# Engineering a minibinder against a Rhodococcus GntR family regulator

The target, a GntR family transcriptional regulator from Rhodococcus (possibly a single domain of it): MTPGEVTRILGERIAAGEYSIGEKLPTLEELQDAFFAGKSTAVARVAYAPLIDCGMVQVRQGRYGGHFVVSTQPIPKSPNEFAGISGGLARLVGALAQVTDRTFYGVEFQDTVSGERFGRSFHATVIGACEFSSTMLMALGEKQGYADKAASAAAFDLPAPDESDGKYTVRIYEQQLFSERS

The starting design, a minibinder of 92 residues: MKYIVAIGLYTDKDGNTRIFGIAIKDKETGDFFIFDFNGKDEELKEVLLKVSVERIKKLLNIESSSLEDFIKRLEENEDVKLIKLPVREVED

Co-folded model of the target and the binder:
Amino acid sequence: MTPGEVTRILGERIAAGEYSIGEKLPTLEELQDAFFAGKSTAVARVAYAPLIDCGMVQVRQGRYGGHFVVSTQPIPKSPNEFAGISGGLARLVGALAQVTDRTFYGVEFQDTVSGERFGRSFHATVIGACEFSSTMLMALGEKQGYADKAASAAAFDLPAPDESDGKYTVRIYEQQLFSERS
Amino acid sequence: MKYIVAIGLYTDKDGNTRIFGIAIKDKETGDFFIFDFNGKDEELKEVLLKVSVERIKKLLNIESSSLEDFIKRLEENEDVKLIKLPVREVED
Repeated sequence: MTPGEVTRILGERIAAGEYSIGEKLPTLEELQDAFFAGKSTAVARVAYAPLIDCGMVQVRQGRYGGHFVVSTQPIPKSPNEFAGISGGLARLVGALAQVTDRTFYGVEFQDTVSGERFGRSFHATVIGACEFSSTMLMALGEKQGYADKAASAAAFDLPAPDESDGKYTVRIYEQQLFSERS
Repeated sequence: MKYIVAIGLYTDKDGNTRIFGIAIKDKETGDFFIFDFNGKDEELKEVLLKVSVERIKKLLNIESSSLEDFIKRLEENEDVKLIKLPVREVED
């Protein structure tokens, strides 16, 4: 299996409550044995990295350390990029009733020639944002290989494709629309 | 009722009803997405709208032939609470 596939499986299990908050996740060796037979533990570390980056998993140091569930949902890590949200968008957010204090993943596209940004959307999960980004790039006329690489690079901080290979790029970022949680 | 759908409407300067955004939430899983059709390029807005509407149609397992038909299908769907936001707040 690829690291990205394992990341998705673990993220879905954590979100579904198969692991409790504070529960220790498989060690790198255990994850390697389960999913990455014949590969180094470095591959297992790659699989955990997006879950750590989105705030669902925390690495604790020391003798009793390891990878621990700290949230069943992604947690905000970056500044609020919603400064200047129009009244229309704020009303859409409010209409959903139950998103007022959650972290979102924002998606925004850019024309590589003009520099124009467009097509802002917000998603509950980084995986959903990635899938939408790839789908949208293909709808804008990009080849699937480019679209998948561009979306994965934005979602998981992986090597981006050459910008000369496509007319459009995508950015995925963490966003919080409301005050901090106490 | 399993879904909340919100559609943001405005009236353009020719009097036509347009969409500035669409949102959906799955009440059972908490999953959601919100699409803001910002930008000045009308062709790109149409692509975003089309993709967003098709994703929602697939999620809800409905078919439609037009935006008006799509809204009607949402209104008829017993699993959907449809919220239409006011059309009179036009942005630059």

The site has three parts. In the middle, binder strand 3 runs along target residues R120 to A124, pairing with them through backbone hydrogen bonds. On one side, binder strands 2 to 4 cover the target helix that carries L89, L92, V93 and L96. On the other, binder helix 1 lies across a hydrophobic patch formed by target F118, F132, M136 and L140.

All structures and binding outcomes described here come from a structure prediction model, not from experiment. Each step mutates the parent sequence, meaning the best design so far, and only a variant that ranks higher replaces it.

## Strands 2 and 3 and their surroundings

Step 1 makes the mutation K25R, which is predicted to be harmless but no improvement. The lysine, on binder strand 2, rests against target L96 and Q98, while the arginine keeps L96 and trades Q98 for V99. Both side chains are long and positively charged, which probably lets them serve equally well here. The parent sequence keeps K25.

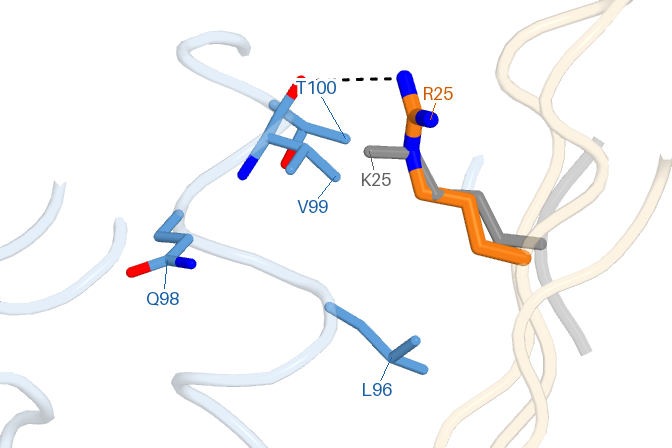
Binder mutation K25R, with the old side chain in gray, the new one in orange, and target L96, Q98, V99 and T100 in blue. In every panel, a dashed line is a polar contact in that particular model; the text follows the consensus of the predictions, so the two can differ.

Step 2 combines A6L, I24S and D31Y, and the variant ranks lower. The original residues, on strands 1, 2 and 3, only graze the target: A6 at target L92 and A95, I24 at L96, and D31 at A124. The variant cannot be placed reliably on the target. Crowding or a disturbed binder sheet could be responsible, but no single mutation can be blamed.

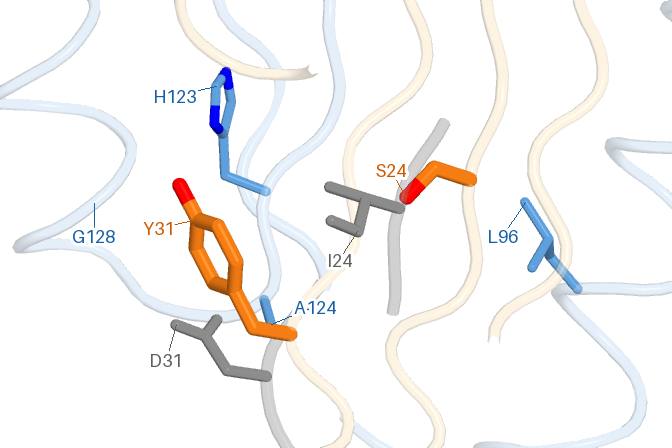
Binder mutations D31Y and I24S, with target L96, H123, A124 and G128.

Step 3, A23V, is predicted to diminish binding. The alanine's methyl group, on strand 2, sits against target L92 and L96, and with valine no dependable complex emerges. Although the surroundings are hydrophobic, there seems to be too little room for a branched side chain.

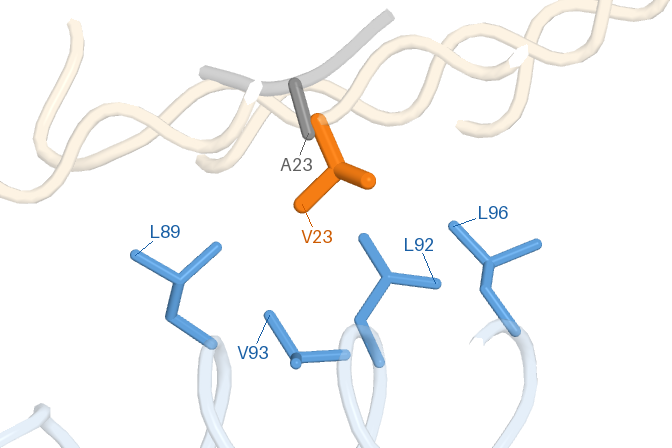
Binder mutation A23V beside target L89, L92, V93 and L96.

In step 4, G30V comes out behind in the prediction. The glycine, on strand 3, makes a backbone hydrogen bond to target R102, whereas the valine variant has no well-defined binding arrangement. Glycine can adopt backbone angles that valine cannot, so the mutation may distort this part of the strand.

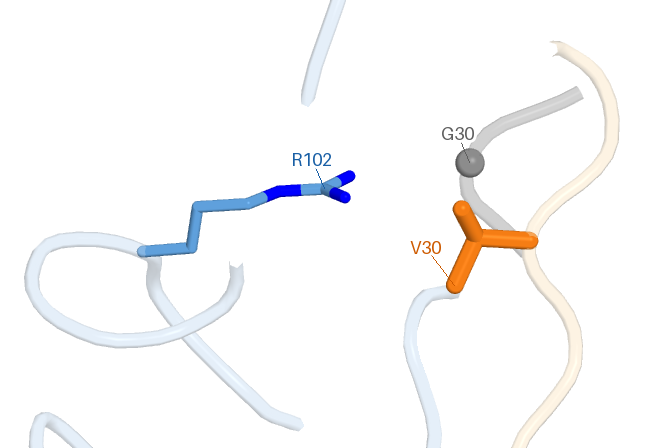
Binder mutation G30V near target R102, with the variant overlaid on the parent's pose.

Step 5 introduces I34K, which ranks far lower. The isoleucine nestles among target L92, V93, L96 and F122 while its backbone pairs with F122, linking the strand pairing to the target helix. The lysine variant finds no convincing position on the target, plausibly because burying a charge among these nonpolar groups is costly.

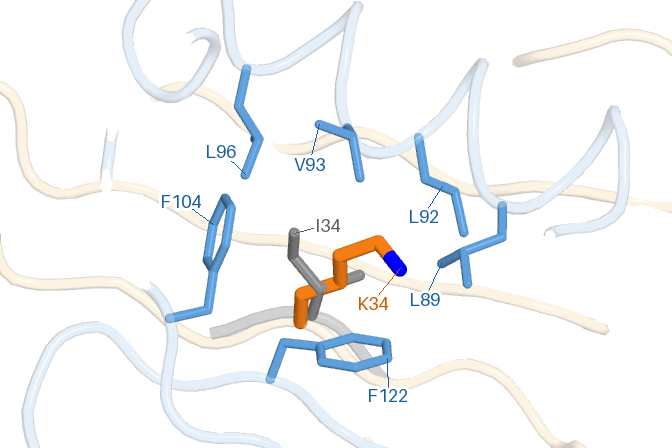
Binder mutation I34K, overlaid on the parent's pose, among target L92, V93, L96 and F122.

## Helix 1 and the neighboring sheet

Step 6 brings together A6S, F35Y and L44F, and the variant ranks about level with the parent sequence. On binder helix 1, L44 touches target F118, and the larger phenylalanine also reaches F109, G119, M136 and L140. On strand 3, Y35 keeps the phenylalanine's contacts with target S121 and F132 but loses H123. Binder S6 remains as peripheral as the alanine was. The wider contact at position 44 brings no net gain in this combination, and none of the mutations is kept.

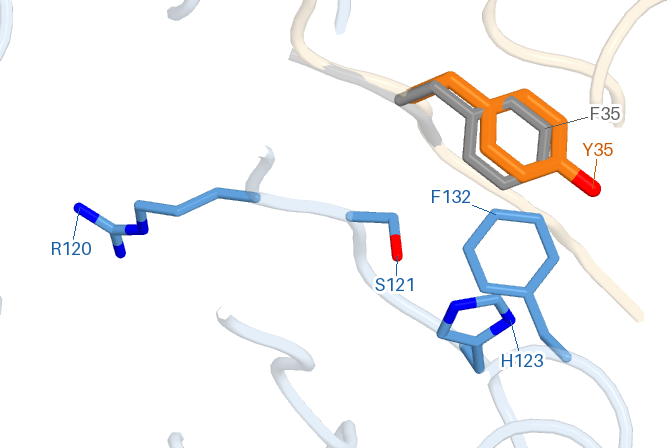
Binder mutation F35Y, with target R120, S121, H123 and F132.

Step 7, L48K, underperforms in silico. This helix 1 leucine lies against target G119 and M136, and with lysine the binder's placement becomes uncertain. As at position 34, the likely problem is a charge in a largely nonpolar part of the interface.

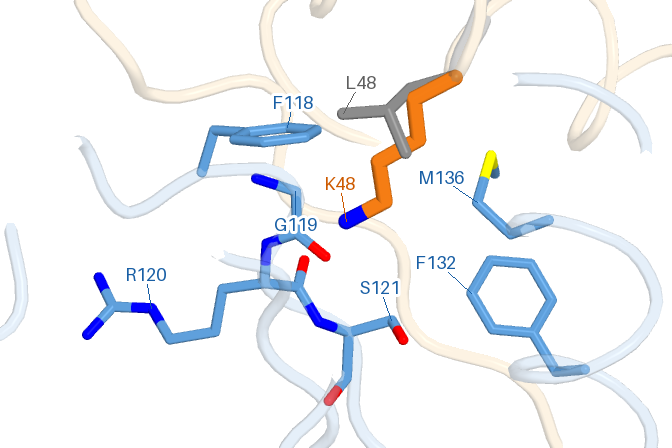
Binder mutation L48K, overlaid on the parent's pose, near target F118, G119, F132 and M136.

## Strand 4 and the tail

Step 8 tries E89D, which leaves the ranking essentially unchanged and is not kept. Neither acidic residue makes a lasting contact with the target from this loop in the binder's tail, so shortening the side chain would be expected to matter little.

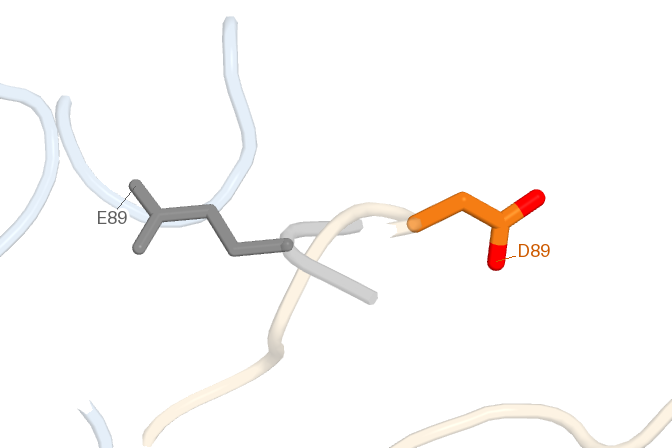
Binder mutation E89D, with the parent overlaid on the new pose and no target residue near enough to draw.

Step 9, L85F, is predicted to boost binding. On strand 4, leucine and phenylalanine both lean on target R91 and L92. Elsewhere, binder V47 and L48 gain contacts with target M136 and F132 respectively, while binder F32 and I34 lose some of theirs. The broad ring may cover the target helix better, although the contacts alone do not explain the gain. L85F joins the parent sequence.

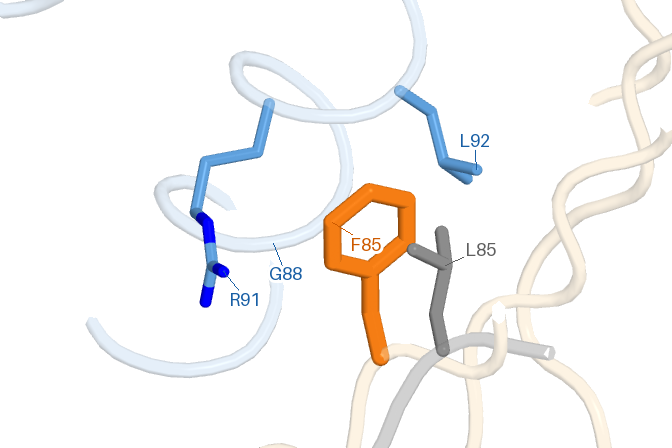
Binder mutation L85F beside target G88, R91 and L92.

## The paired strands

Step 10 makes the mutation F35Q, and the variant comes out far ahead in the prediction. The phenylalanine lies against target S121, H123 and F132, whereas the glutamine forms hydrogen bonds to the backbone of target G119 and R120. In addition, binder F33 now meets target F132, and binder R55 gains a hydrogen bond to target H123.

An extended stretch of backbone exposes polar groups that an amide can satisfy and a phenyl ring cannot. This probably explains the gain, and it fits step 6, where tyrosine makes no such bonds. The parent sequence now carries F35Q and L85F.

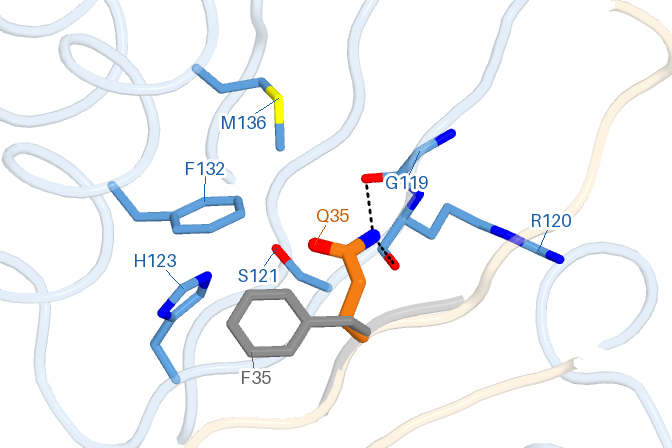
Binder mutation F35Q, with target G119, R120, S121, H123 and F132.

Step 11 combines A6G, D31N and D36W, which together are predicted to be very harmful. On strand 3, D36 forms a salt bridge with target R120. Tryptophan preserves the backbone pairing and touches target L89, R120 and F122, but offers no negative charge. Binder G6 loses the alanine's faint contacts, and N31 still only brushes target A124. The whole binder shifts, and its I34 parts from target L96. Replacing a salt bridge with a bulky ring is a plausible cause, but glycine could also weaken strand 1, and these effects cannot be separated.

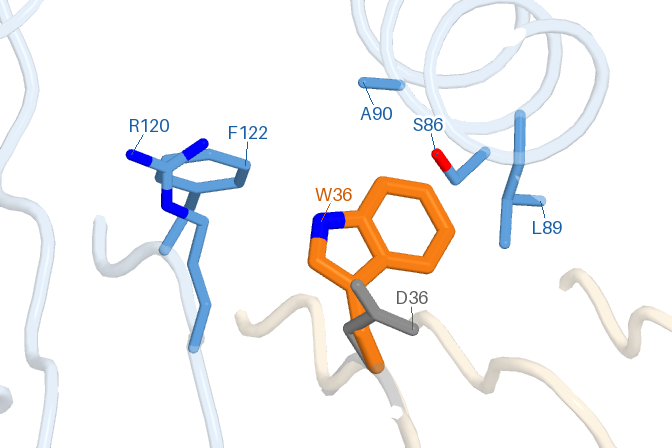
Binder mutation D36W near target L89, R120 and F122, with the parent overlaid on the new pose.

## The flanks of the strand pair

In step 12, K25Y, V47A and R55I together rank lower. In the current parent sequence, K25 forms a hydrogen bond to the backbone of target A97, while tyrosine touches L96 and A97 without that bond. On helix 1, V47 sits against target A139 and L140, but alanine only skims M136 and L140. Binder I55 keeps the arginine's contact with target F132 and loses its hydrogen bond to H123. The binder also shifts, and any of these changes may contribute.

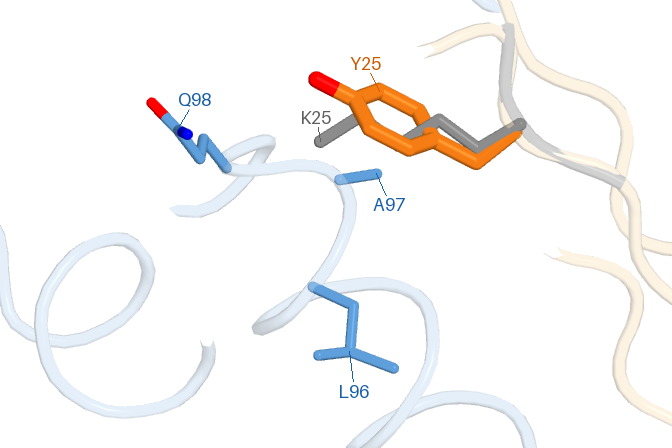
Binder mutation K25Y near target L96, A97 and Q98, with the parent overlaid on the new pose.

Step 13 tests K25R in the current parent sequence, and it again ranks about the same. Arginine stays against target L96 but lacks the lysine's bond to the A97 backbone. The hydrogen bond from binder R55 to target H123 also disappears, suggesting that neither bond is essential. The mutation is not kept.

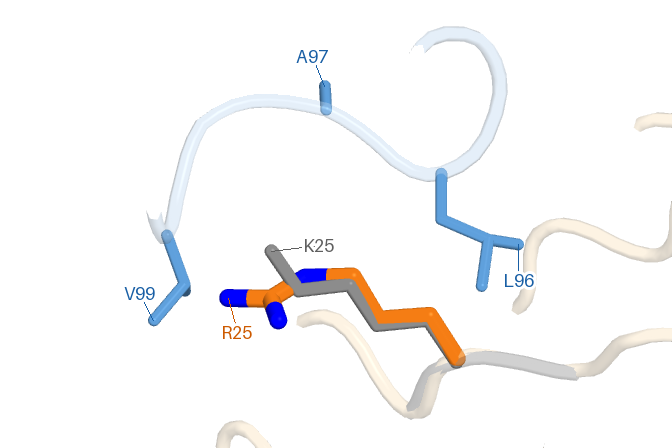
Binder mutation K25R near target L96, A97 and V99, with the parent overlaid on the new pose.

Step 14, V51A, is predicted to diminish binding sharply. From helix 1, the valine spans target F132 and M136, while alanine reaches only M136. Binder R55 loses its bond to target H123 here too, but step 13 tolerates that loss. The likelier cause is a gap in the hydrophobic packing beside target F132.

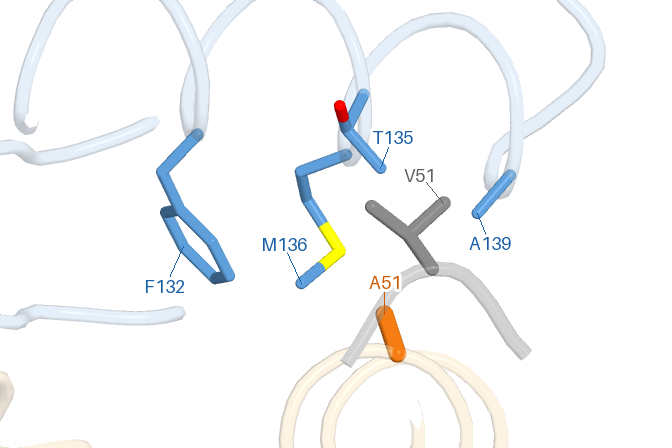
Binder mutation V51A, with target F132, T135, M136 and A139.

Step 15 combines A23G, K25R and G39A, and the variant outperforms the parent sequence in silico. Glycine at 23 gives up most of the alanine's contact with target L96, which now meets binder A6. Where lysine bonds to the backbone of target A97, R25 bonds to that of both L96 and A97 and also rests against Q98. In the loop after strand 3, G39 has no stable partner, but A39 touches target F118, and neighboring binder K40 gains a backbone hydrogen bond to target E116.

K25R alone is neutral, so the gain appears to need at least one of the other mutations. A smaller residue at 23 may let the target helix settle against the sheet, consistent with the lower rank of A23V, but the new loop contacts could matter as much. All three mutations are kept.

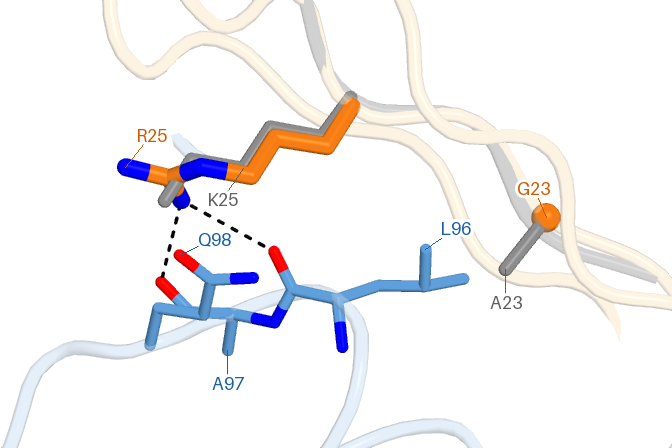
Binder mutations K25R and A23G near target L96, A97 and Q98, with the parent overlaid on the new pose.

## The whole interface

The best design carries A23G, K25R, F35Q, G39A and L85F. It ranks far higher than the starting design, and its interface is predicted with confidence.

Its sequence: MKYIVAIGLYTDKDGNTRIFGIGIRDKETGDFFIQDFNAKDEELKEVLLKVSVERIKKLLNIESSSLEDFIKRLEENEDVKLIKFPVREVED

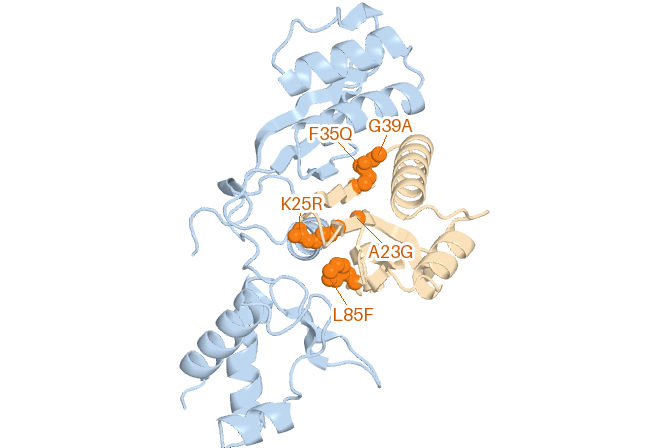
The final complex, with the target in pale blue, the binder in pale orange, and side chains that differ from the start as orange spheres.

The predictions favor a binder strand that pairs with target R120, F122 and A124 through the backbone of positions 36, 34 and 32. Along that strand, they favor a hydrophobic side chain at 34 and, at 35, a glutamine able to hydrogen bond to the target backbone. Aspartate at 36, beside target R120, seems worth keeping, though it is only replaced alongside other mutations.

Against the target helix, the predictions prefer phenylalanine to leucine at binder position 85, and they favor a small residue at 23 and accept lysine or arginine at 25. Over the patch around target F118, F132 and M136, the best design presents nonpolar side chains at 39, 44, 47, 48 and 51, with the clearest evidence for L48 and V51.

The changes predicted to be harmful on their own, and so best avoided, are a lysine's charge at binder position 34 or 48, a branched valine at 23 or 30, and trimming position 51 to alanine.